Sequence variants of a minibinder against an HTH-type transcriptional regulator

The target was an HTH-type transcriptional regulator from Alphaproteobacteria.

Target sequence: MPYEHELKSLSNPIRQSVINELAQRPMSVRELTVKIDVSQPVMSQHLKVLKEAGLIEVRPEGTRNIYCVNKEKLEEIRAFWTAHWSNLLASLNEQKE

Starting binder sequence: HLTLYELMARYSREDFRLIFTPQPSVFTRAGRRAAIRTLREIVRGLREVDHPSARMIAKMLQVFLENVIEESAKANAEEAAASGEGGNQ

This is the structural model for those sequences.
Amino acid sequence: MPYEHELKSLSNPIRQSVINELAQRPMSVRELTVKIDVSQPVMSQHLKVLKEAGLIEVRPEGTRNIYCVNKEKLEEIRAFWTAHWSNLLASLNEQKE
Amino acid sequence: HLTLYELMARYSREDFRLIFTPQPSVFTRAGRRAAIRTLREIVRGLREVDHPSARMIAKMLQVFLENVIEESAKANAEEAAASGEGGNQ
């Protein structure tokens, strides 16, 4: 089943909140903990899960790591989801007499 | 019955919002239970539709539902431990 790993990583409200914040702009762990009320060790664990699922990336910036969303991967998942909903809706409309 | 049409209209409108924007209610035991019940109803309705896309959507939602149930159980246990009452198994 496509995107199973990604969907599992997104099933947690903290990780959903992280994706929402990083979609607005890239952030460090410290900036994320200001926005989302969890400790830095807990945040780092969530970031690791999202990174291993390929939903976020990290780049060094000076003395800190900056995280950003993988926009291509998120768009792939969104497009896949939307296409199946659209196909199903079209099929149900065709069954109307 | 009519529930499938209503769910499709909702998910067409809210596909990323439901996945990527947590509702405040999921931070309470009652809200988590209601979300799980709603997801189960959606999956059940989709499984009644004989269509490849309905099967695919149901599979995706089932993965999400199973992980939401696991995360809810962890949150419930942590809340019980914090209150000193022991967990409800």
């Amino acid at each position: 089943m496509p995107y199973e790993h990604e969907l599992k990583s997104l099933s947690n409200p903290i990780r959903q909140s992280v994706i929402n914040e990083l979609a607005q702009r890239p952030m460090s762990v410290r900036e994320l903990t200001v926005k989302i009320d969890v400790s830095q060790p807990v945040m780092s664990q969530h970031l690791k899960v999202l990174k291993e699922a390929g939903l976020i990336e990290v780049r060094p910036e000076g003395t800190r790591n900056i995280y950003c969303v993988n926009k291509e991967k998120l768009e792939e998942i969104r497009a896949f989801w939307t296409a199946h909903w659209s196909n199903l809706l079209a099929s149900l409309n065709e069954q109307k007499e | 019955h009519l529930t499938l049409y209503e769910l499709m209209a909702r998910y067409s409108r809210e596909d990323f919002r439901l996945i990527f924007t947590p509702q405040p209610s999921v931070f309470t035991r009652a809200g988590r239970r209601a979300a799980i019940r709603t997801l189960r109803e959606i999956v059940r309705g989709l499984r009644e539709v004989d269509h490849p896309s309905a099967r695919m959507i149901a599979k995706m939602l089932q993965v999400f539902l199973e992980n939401v149930i696991e995360e809810s159980a962890k949150a419930n246990a942590e809340e019980a431990a914090a209150s000193g009452e022991g967990g409800n198994q």

All structures and effects reported here were computed rather than measured, and real binding may differ.

In trial 1, with Pro22→Met applied to the starting binder, binding was predicted to be maintained. This loop edit exchanged a rigid ring for a flexible side chain, but neither design could be placed reliably on the target. The starting design remained the current lead.

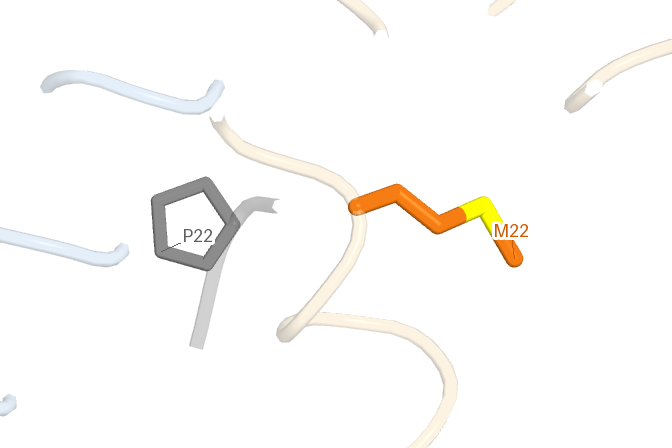
Pro22→Met, with the old binder laid onto the new pose, the old side chain gray and the new one orange; target residues, blue in other close-ups, are too distant to be drawn. Each close-up shows one of several predicted models, with close polar atoms joined by dashes; the text goes by what most predictions agree on, which may be fewer bonds.

The Phe27→Leu variant of trial 2 was expected to bind about as well as the current lead. This loop position lost its aromatic ring but stayed hydrophobic. The binding mode was still uncertain, and the edit was not kept.

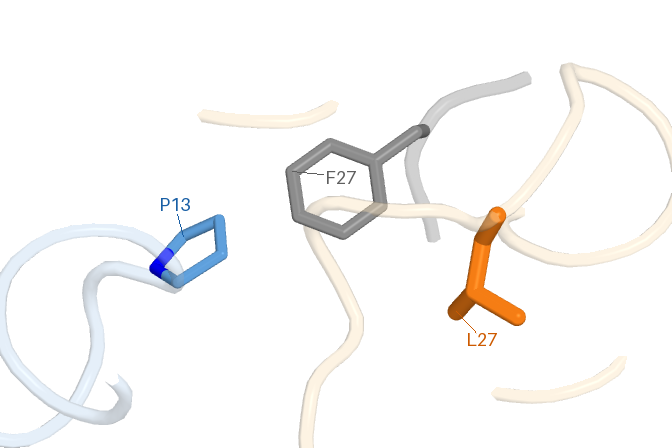
Phe27→Leu beside target Pro13.

In trial 3, Ser53→Tyr was expected to weaken the complex. A bulky ring replaced a small polar side chain in binder helix 3 and may have been hard to accommodate, although neither model gave dependable contacts to confirm this.

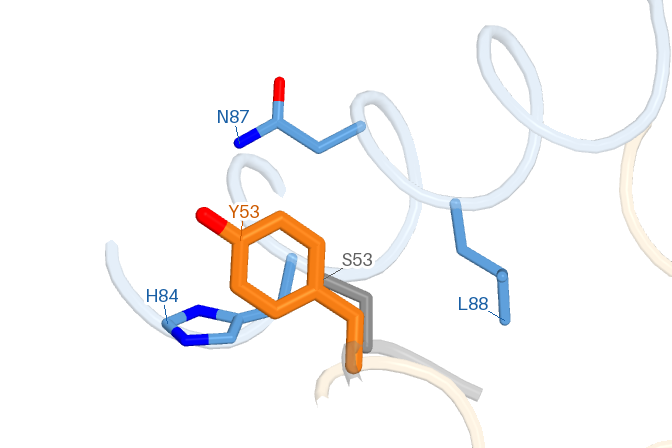
Ser53→Tyr with target His84, Asn87 and Leu88.

For Phe64→Trp in trial 4, predicted binding was about unchanged. Whereas the current lead had no settled placement, this variant set its larger helix 3 ring against target Leu10, Ser11 and Gln16. These contacts brought no evident advantage, and the edit was dropped.

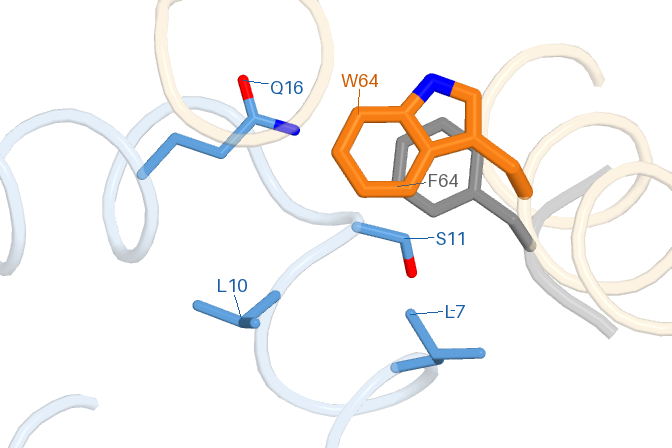
Phe64→Trp with target Leu7, Leu10, Ser11 and Gln16.

With Phe16→Thr/Ile57→Leu applied in trial 5, predicted binding was enhanced. The previously uncertain complex became well defined, with Leu57 in binder helix 3 lying against target Trp81, His84 and Trp85. Thr16, in binder helix 1, made no consistent target contact at this stage. Leucine branches farther from the backbone than isoleucine and may have suited both the helix and these aromatic rings, but neither edit could be credited alone. The double variant became the current lead.

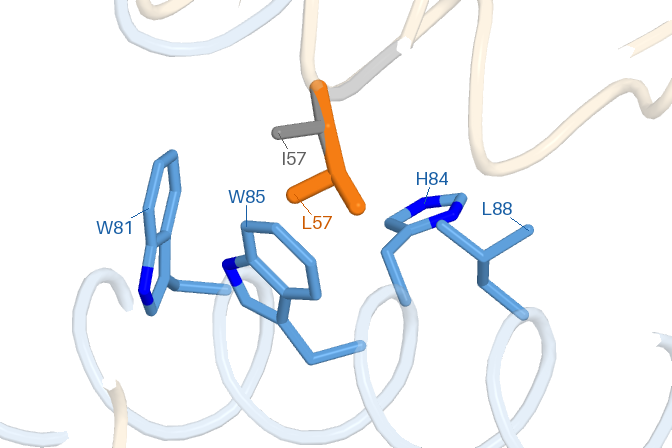
Ile57→Leu with target Trp81, His84, Trp85 and Leu88.

The Ser53→Trp variant of trial 6 was predicted to bind far worse than the current lead. Binder Ser53 had rested against target His84 and formed a hydrogen bond to it, whereas the variant could not be positioned reliably. As with tyrosine, the likely difficulty was a large ring at a site suited to a small hydroxyl-bearing side chain.

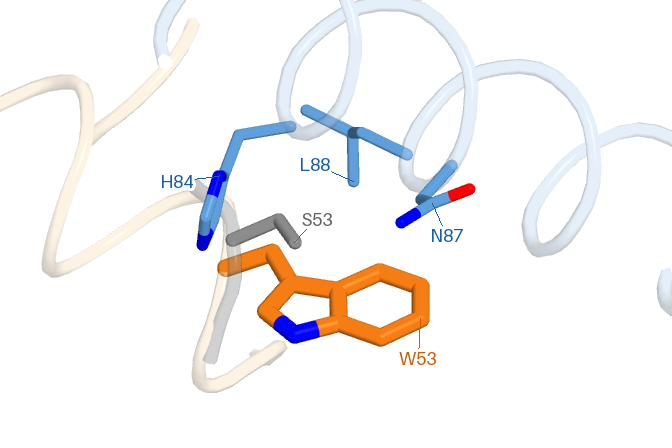
Ser53→Trp with target His84, Asn87 and Leu88.

In trial 7, Phe27→Val was expected to leave the strength of the complex about unchanged. The phenylalanine in the binder loop had touched target Pro13, and the shorter valine made no lasting contact. That interaction therefore appeared to contribute little, and the current lead stood.

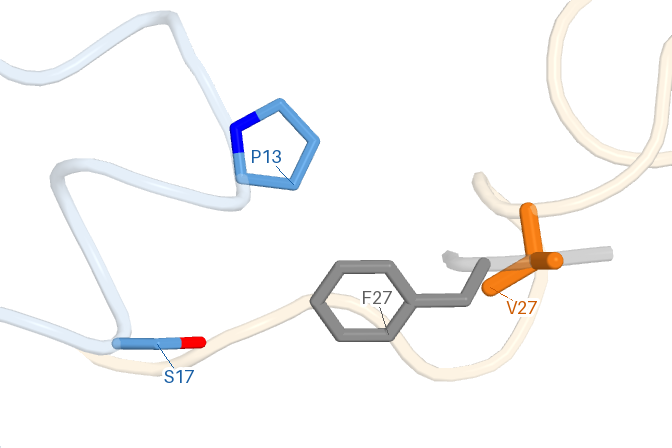
Phe27→Val with target Pro13 and Ser17.

For His1→Met in trial 8, computed binding stayed about level. Neither residue at the binder's N-terminus engaged the target consistently. Elsewhere, binder Val68 reached target Ser11, and binder Glu71 formed a salt bridge with target Arg15. Binder Tyr5, Pro22 and His51 lost their respective contacts with target Leu89, Ser17 and Ser91. The gains and losses may have offset each other, and the edit was not kept.

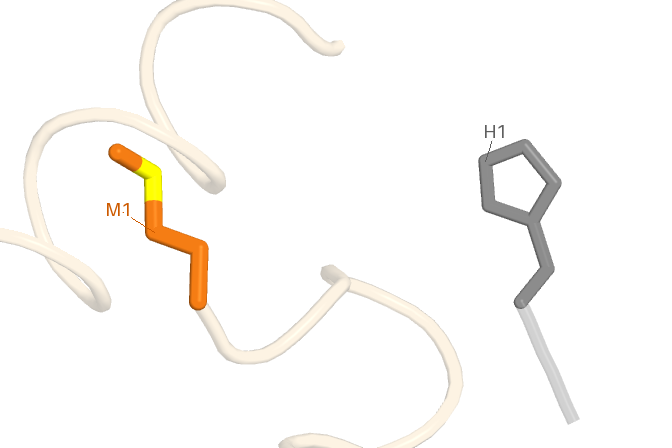
His1→Met, with the old binder laid onto the new pose and no target residue near enough to be drawn.

With Ser53→Thr/Leu57→Ile applied in trial 9, predicted binding was reduced. The two helix 3 residues had together engaged target Trp81, His84 and Trp85, and the variant had no dependable placement. Both replacements branch next to the backbone, which is generally less favorable in a helix, but this trial did not separate their effects.

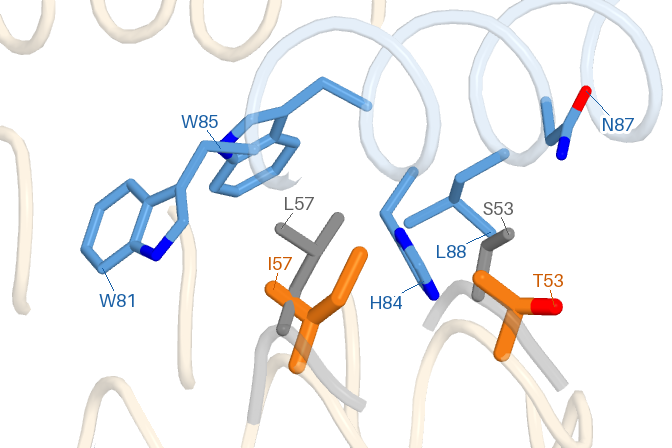
Ser53→Thr/Leu57→Ile with target Trp81, His84, Trp85, Asn87 and Leu88.

The Ala54→Val/Val63→Lys variant of trial 10 was expected to bind worse. In binder helix 3, Ala54 had sat against target Leu88, and Val63 against target Met1, Glu4 and Lys8. After the edits, the binding mode was uncertain. Valine may have crowded target Leu88, or the new lysine may have been unfavorable near target Lys8 despite the neighboring glutamate.

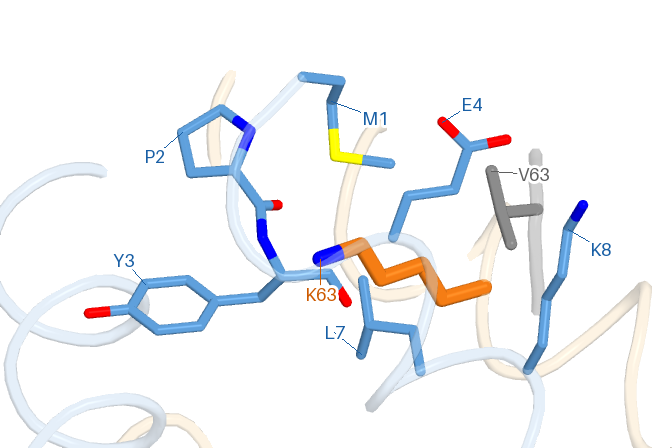
Val63→Lys, with the variant laid onto the earlier design's pose, near target Met1, Glu4, Leu7 and Lys8.

In trial 11, Met56→Ser/Leu57→Gln was expected to weaken the complex greatly. Binder Met56 had covered target Pro2, Phe80 and His84, next to the aromatic patch occupied by binder Leu57. With both helix 3 positions made polar, no reliable complex emerged. Loss of hydrophobic packing was a plausible cause, although the share of each edit was unknown.

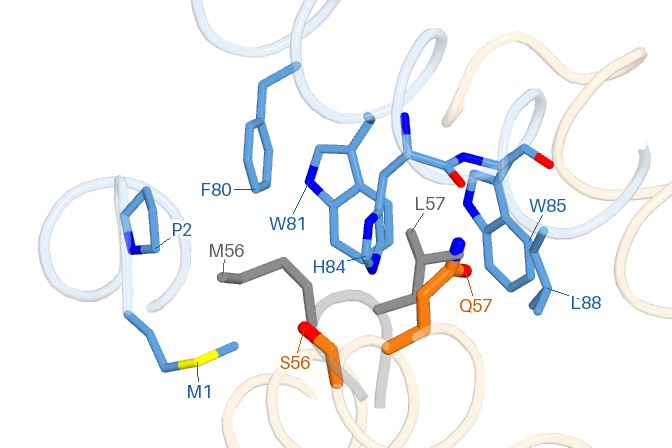
Met56→Ser/Leu57→Gln with target Pro2, Phe80, Trp81, His84 and Trp85.

For Leu46→Gly/Leu57→Met in trial 12, predicted binding deteriorated sharply. Leu46 in binder helix 2 and Leu57 in helix 3 had both contacted target Trp85, and the variant's position on the target was unresolved. Glycine removes the side chain and tends to destabilize helices, while methionine is more flexible than leucine. Either change could have loosened the packing around the tryptophan.

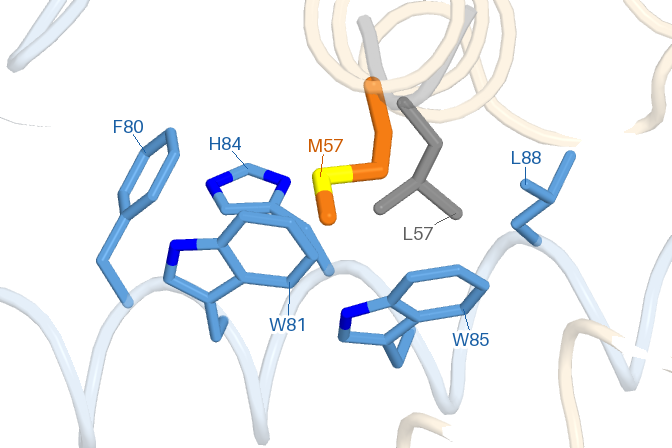
Leu57→Met with target Phe80, Trp81, His84, Trp85 and Leu88.

With Met8→Phe applied in trial 13, binding was predicted to be maintained. The methionine in binder helix 1 had lain against target Trp85, and the ring kept that contact while also reaching target Leu89. Binder Phe64 gained a contact with target Leu10, and binder Pro22 lost one with target Ser17. The extra bulk seemed to be tolerated without benefit and was not carried forward.

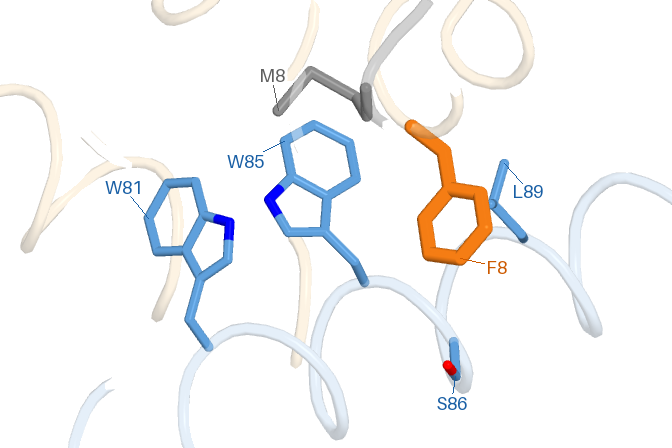
Met8→Phe with target Trp81, Trp85, Ser86 and Leu89.

The Ser53→Thr variant of trial 14 was predicted to bind worse. The serine's hydrogen bond to target His84 gave way to an uncertain binding mode, even though threonine retains a hydroxyl group. Together with the tyrosine and tryptophan variants, this suggested little room for anything larger than serine. It also meant that the outcome of trial 9 could not be assigned to Leu57→Ile.

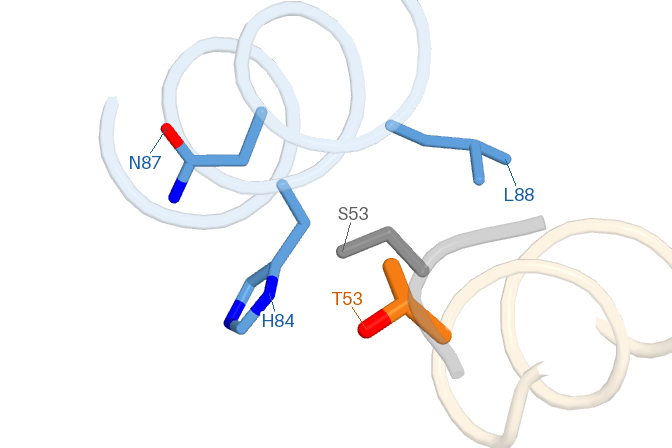
Ser53→Thr with target His84, Asn87 and Leu88.

In trial 15, Phe20→Trp was expected to leave the complex about as strong as before. The phenylalanine in binder helix 1 had packed against target Leu10, which the tryptophan only grazed, and binder Tyr5 lost its contact with target Leu89. The larger ring apparently offered no better fit, and phenylalanine was retained.

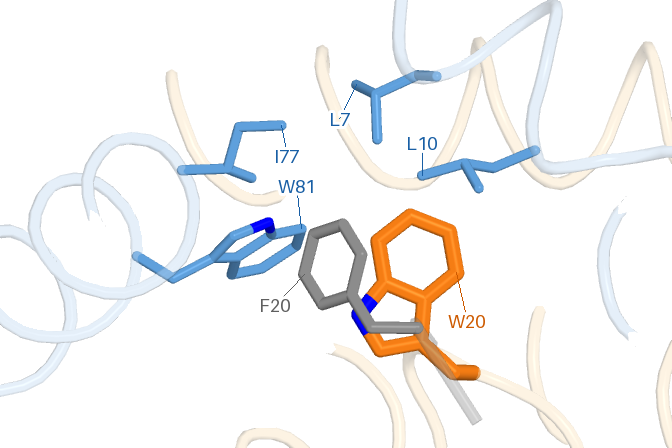
Phe20→Trp with target Leu7, Leu10, Ile77 and Trp81.

For Asn67→Ala in trial 16, predicted binding improved relative to the current lead. The asparagine in binder helix 3 had touched target Ser11, whereas alanine lay against target Lys8. Binder Phe64 now met target Leu10, and binder Val68 and Glu71 met target Ser11, although binder Tyr5 parted from target Leu89. A small, helix-favoring residue may have let this stretch settle closer to the target. The variant became the current lead.

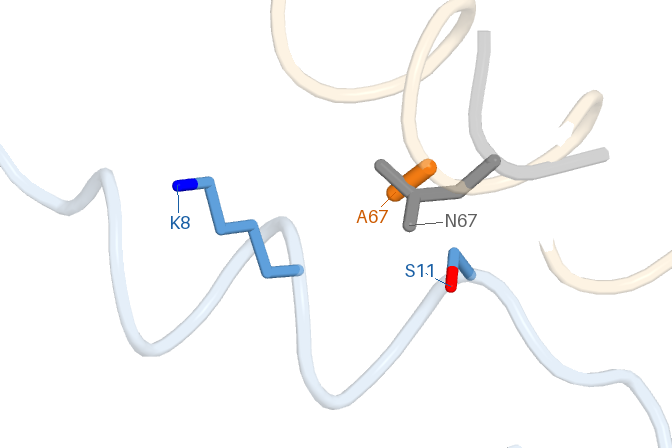
Asn67→Ala with target Lys8 and Ser11.

With Asp15→Ser applied in trial 17, predicted binding was greatly enhanced. The aspartate in binder helix 1 had made no stable target contact, while serine rested against target Trp81. Along the same helix, binder Ser12 gained a contact with target Trp85, and binder Tyr5 with target Leu89 and Asn93. Burying a charged carboxylate is costly, so a small neutral residue probably allowed helix 1 to close onto this largely hydrophobic surface. The edit was added to the current lead.

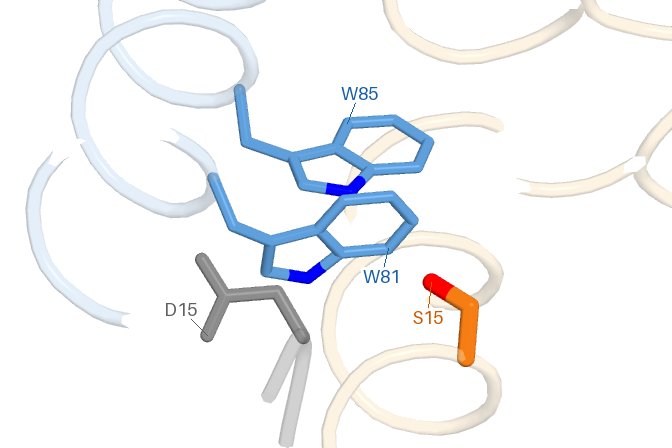
Asp15→Ser, with the old binder laid onto the new pose, beside target Trp81 and Trp85.

The Ala67→Ile variant of trial 18 was expected to bind worse. Isoleucine kept alanine's contact with target Lys8 and added one with target Ser11. However, binder Ile19, Phe64 and Glu71 lost their respective packing against target Leu7, Leu10 and Ser11. The larger side chain may have acted as a wedge, gaining a local contact at the expense of the surrounding interface.

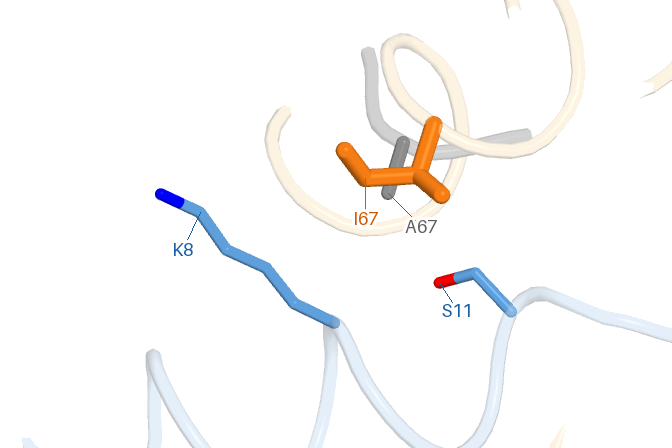
Ala67→Ile with target Lys8 and Ser11.

In trial 19, Met8→Leu/Ala67→Gly was expected to leave binding about unchanged. Binder Met8 had spanned target Trp85, Leu88 and Leu92, of which leucine reached only Leu88. Glycine traded alanine's contact with target Lys8 for a backbone hydrogen bond to target Ser11, which binder Glu71 no longer touched. This was compatible with a preference for small residues at binder position 67, though the edits may have compensated for each other. Neither was kept.

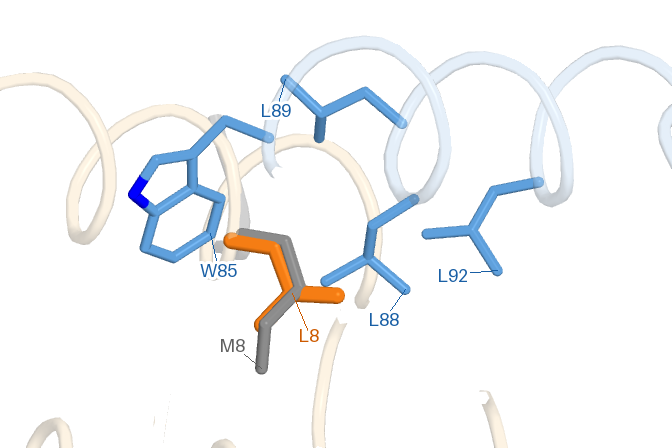
Met8→Leu with target Trp85, Leu88, Leu89 and Leu92.

The best design overall was that of trial 17, carrying Asp15→Ser/Phe16→Thr/Ile57→Leu/Asn67→Ala. It was predicted to bind far better than the starting design, and its interface was modelled with confidence.

Final binder sequence: HLTLYELMARYSRESTRLIFTPQPSVFTRAGRRAAIRTLREIVRGLREVDHPSARMLAKMLQVFLEAVIEESAKANAEEAAASGEGGNQ

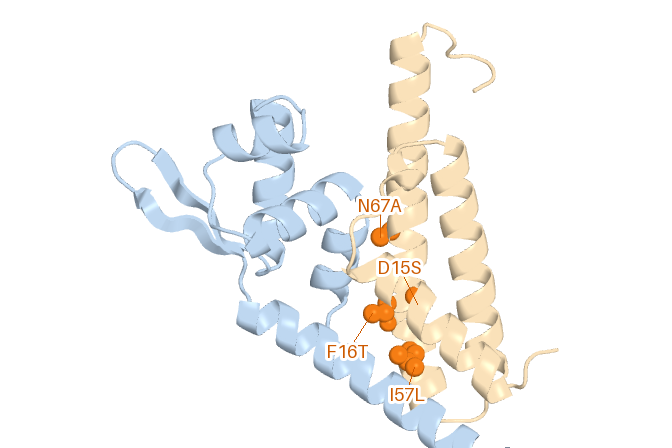
The whole final complex, with the target pale blue, the binder pale orange and the side chains that differ from the start shown as orange spheres.

Taken together, the predictions favored a binder that covered target Phe80, Trp81, His84, Trp85 and Leu88 with hydrophobic side chains. In the final model these included binder Met8, Tyr11, Ile19 and Phe20 in helix 1, Leu46 in helix 2, and Ala54, Met56, Leu57, Met60 and Leu61 in helix 3. Small neutral residues completed this patch: binder Ser15 lay against target Trp81, binder Thr16 now formed a hydrogen bond to the same residue, and binder Ser53 formed one to target His84. Near the target's N-terminus, binder Val63, Phe64, Ala67 and Val68 supplied further packing, and binder Glu71 paired with target Arg15.

The clearest predicted preferences in the binder were for serine over aspartate at position 15, serine over every larger residue tried at 53, and alanine over asparagine or isoleucine at 67. On the evidence of paired edits only, the predictions also favored Thr16 with Leu57, and disfavored polar residues at 56 and 57, Gly46 with Met57, and Val54 with Lys63. The substitutions tried at binder positions 1, 8, 20, 22, 27 and 64 made little difference. In general, the predictions favored keeping the hydrophobic cover intact, avoiding charge beside target Trp81 and using small side chains where the helices approached the target closely.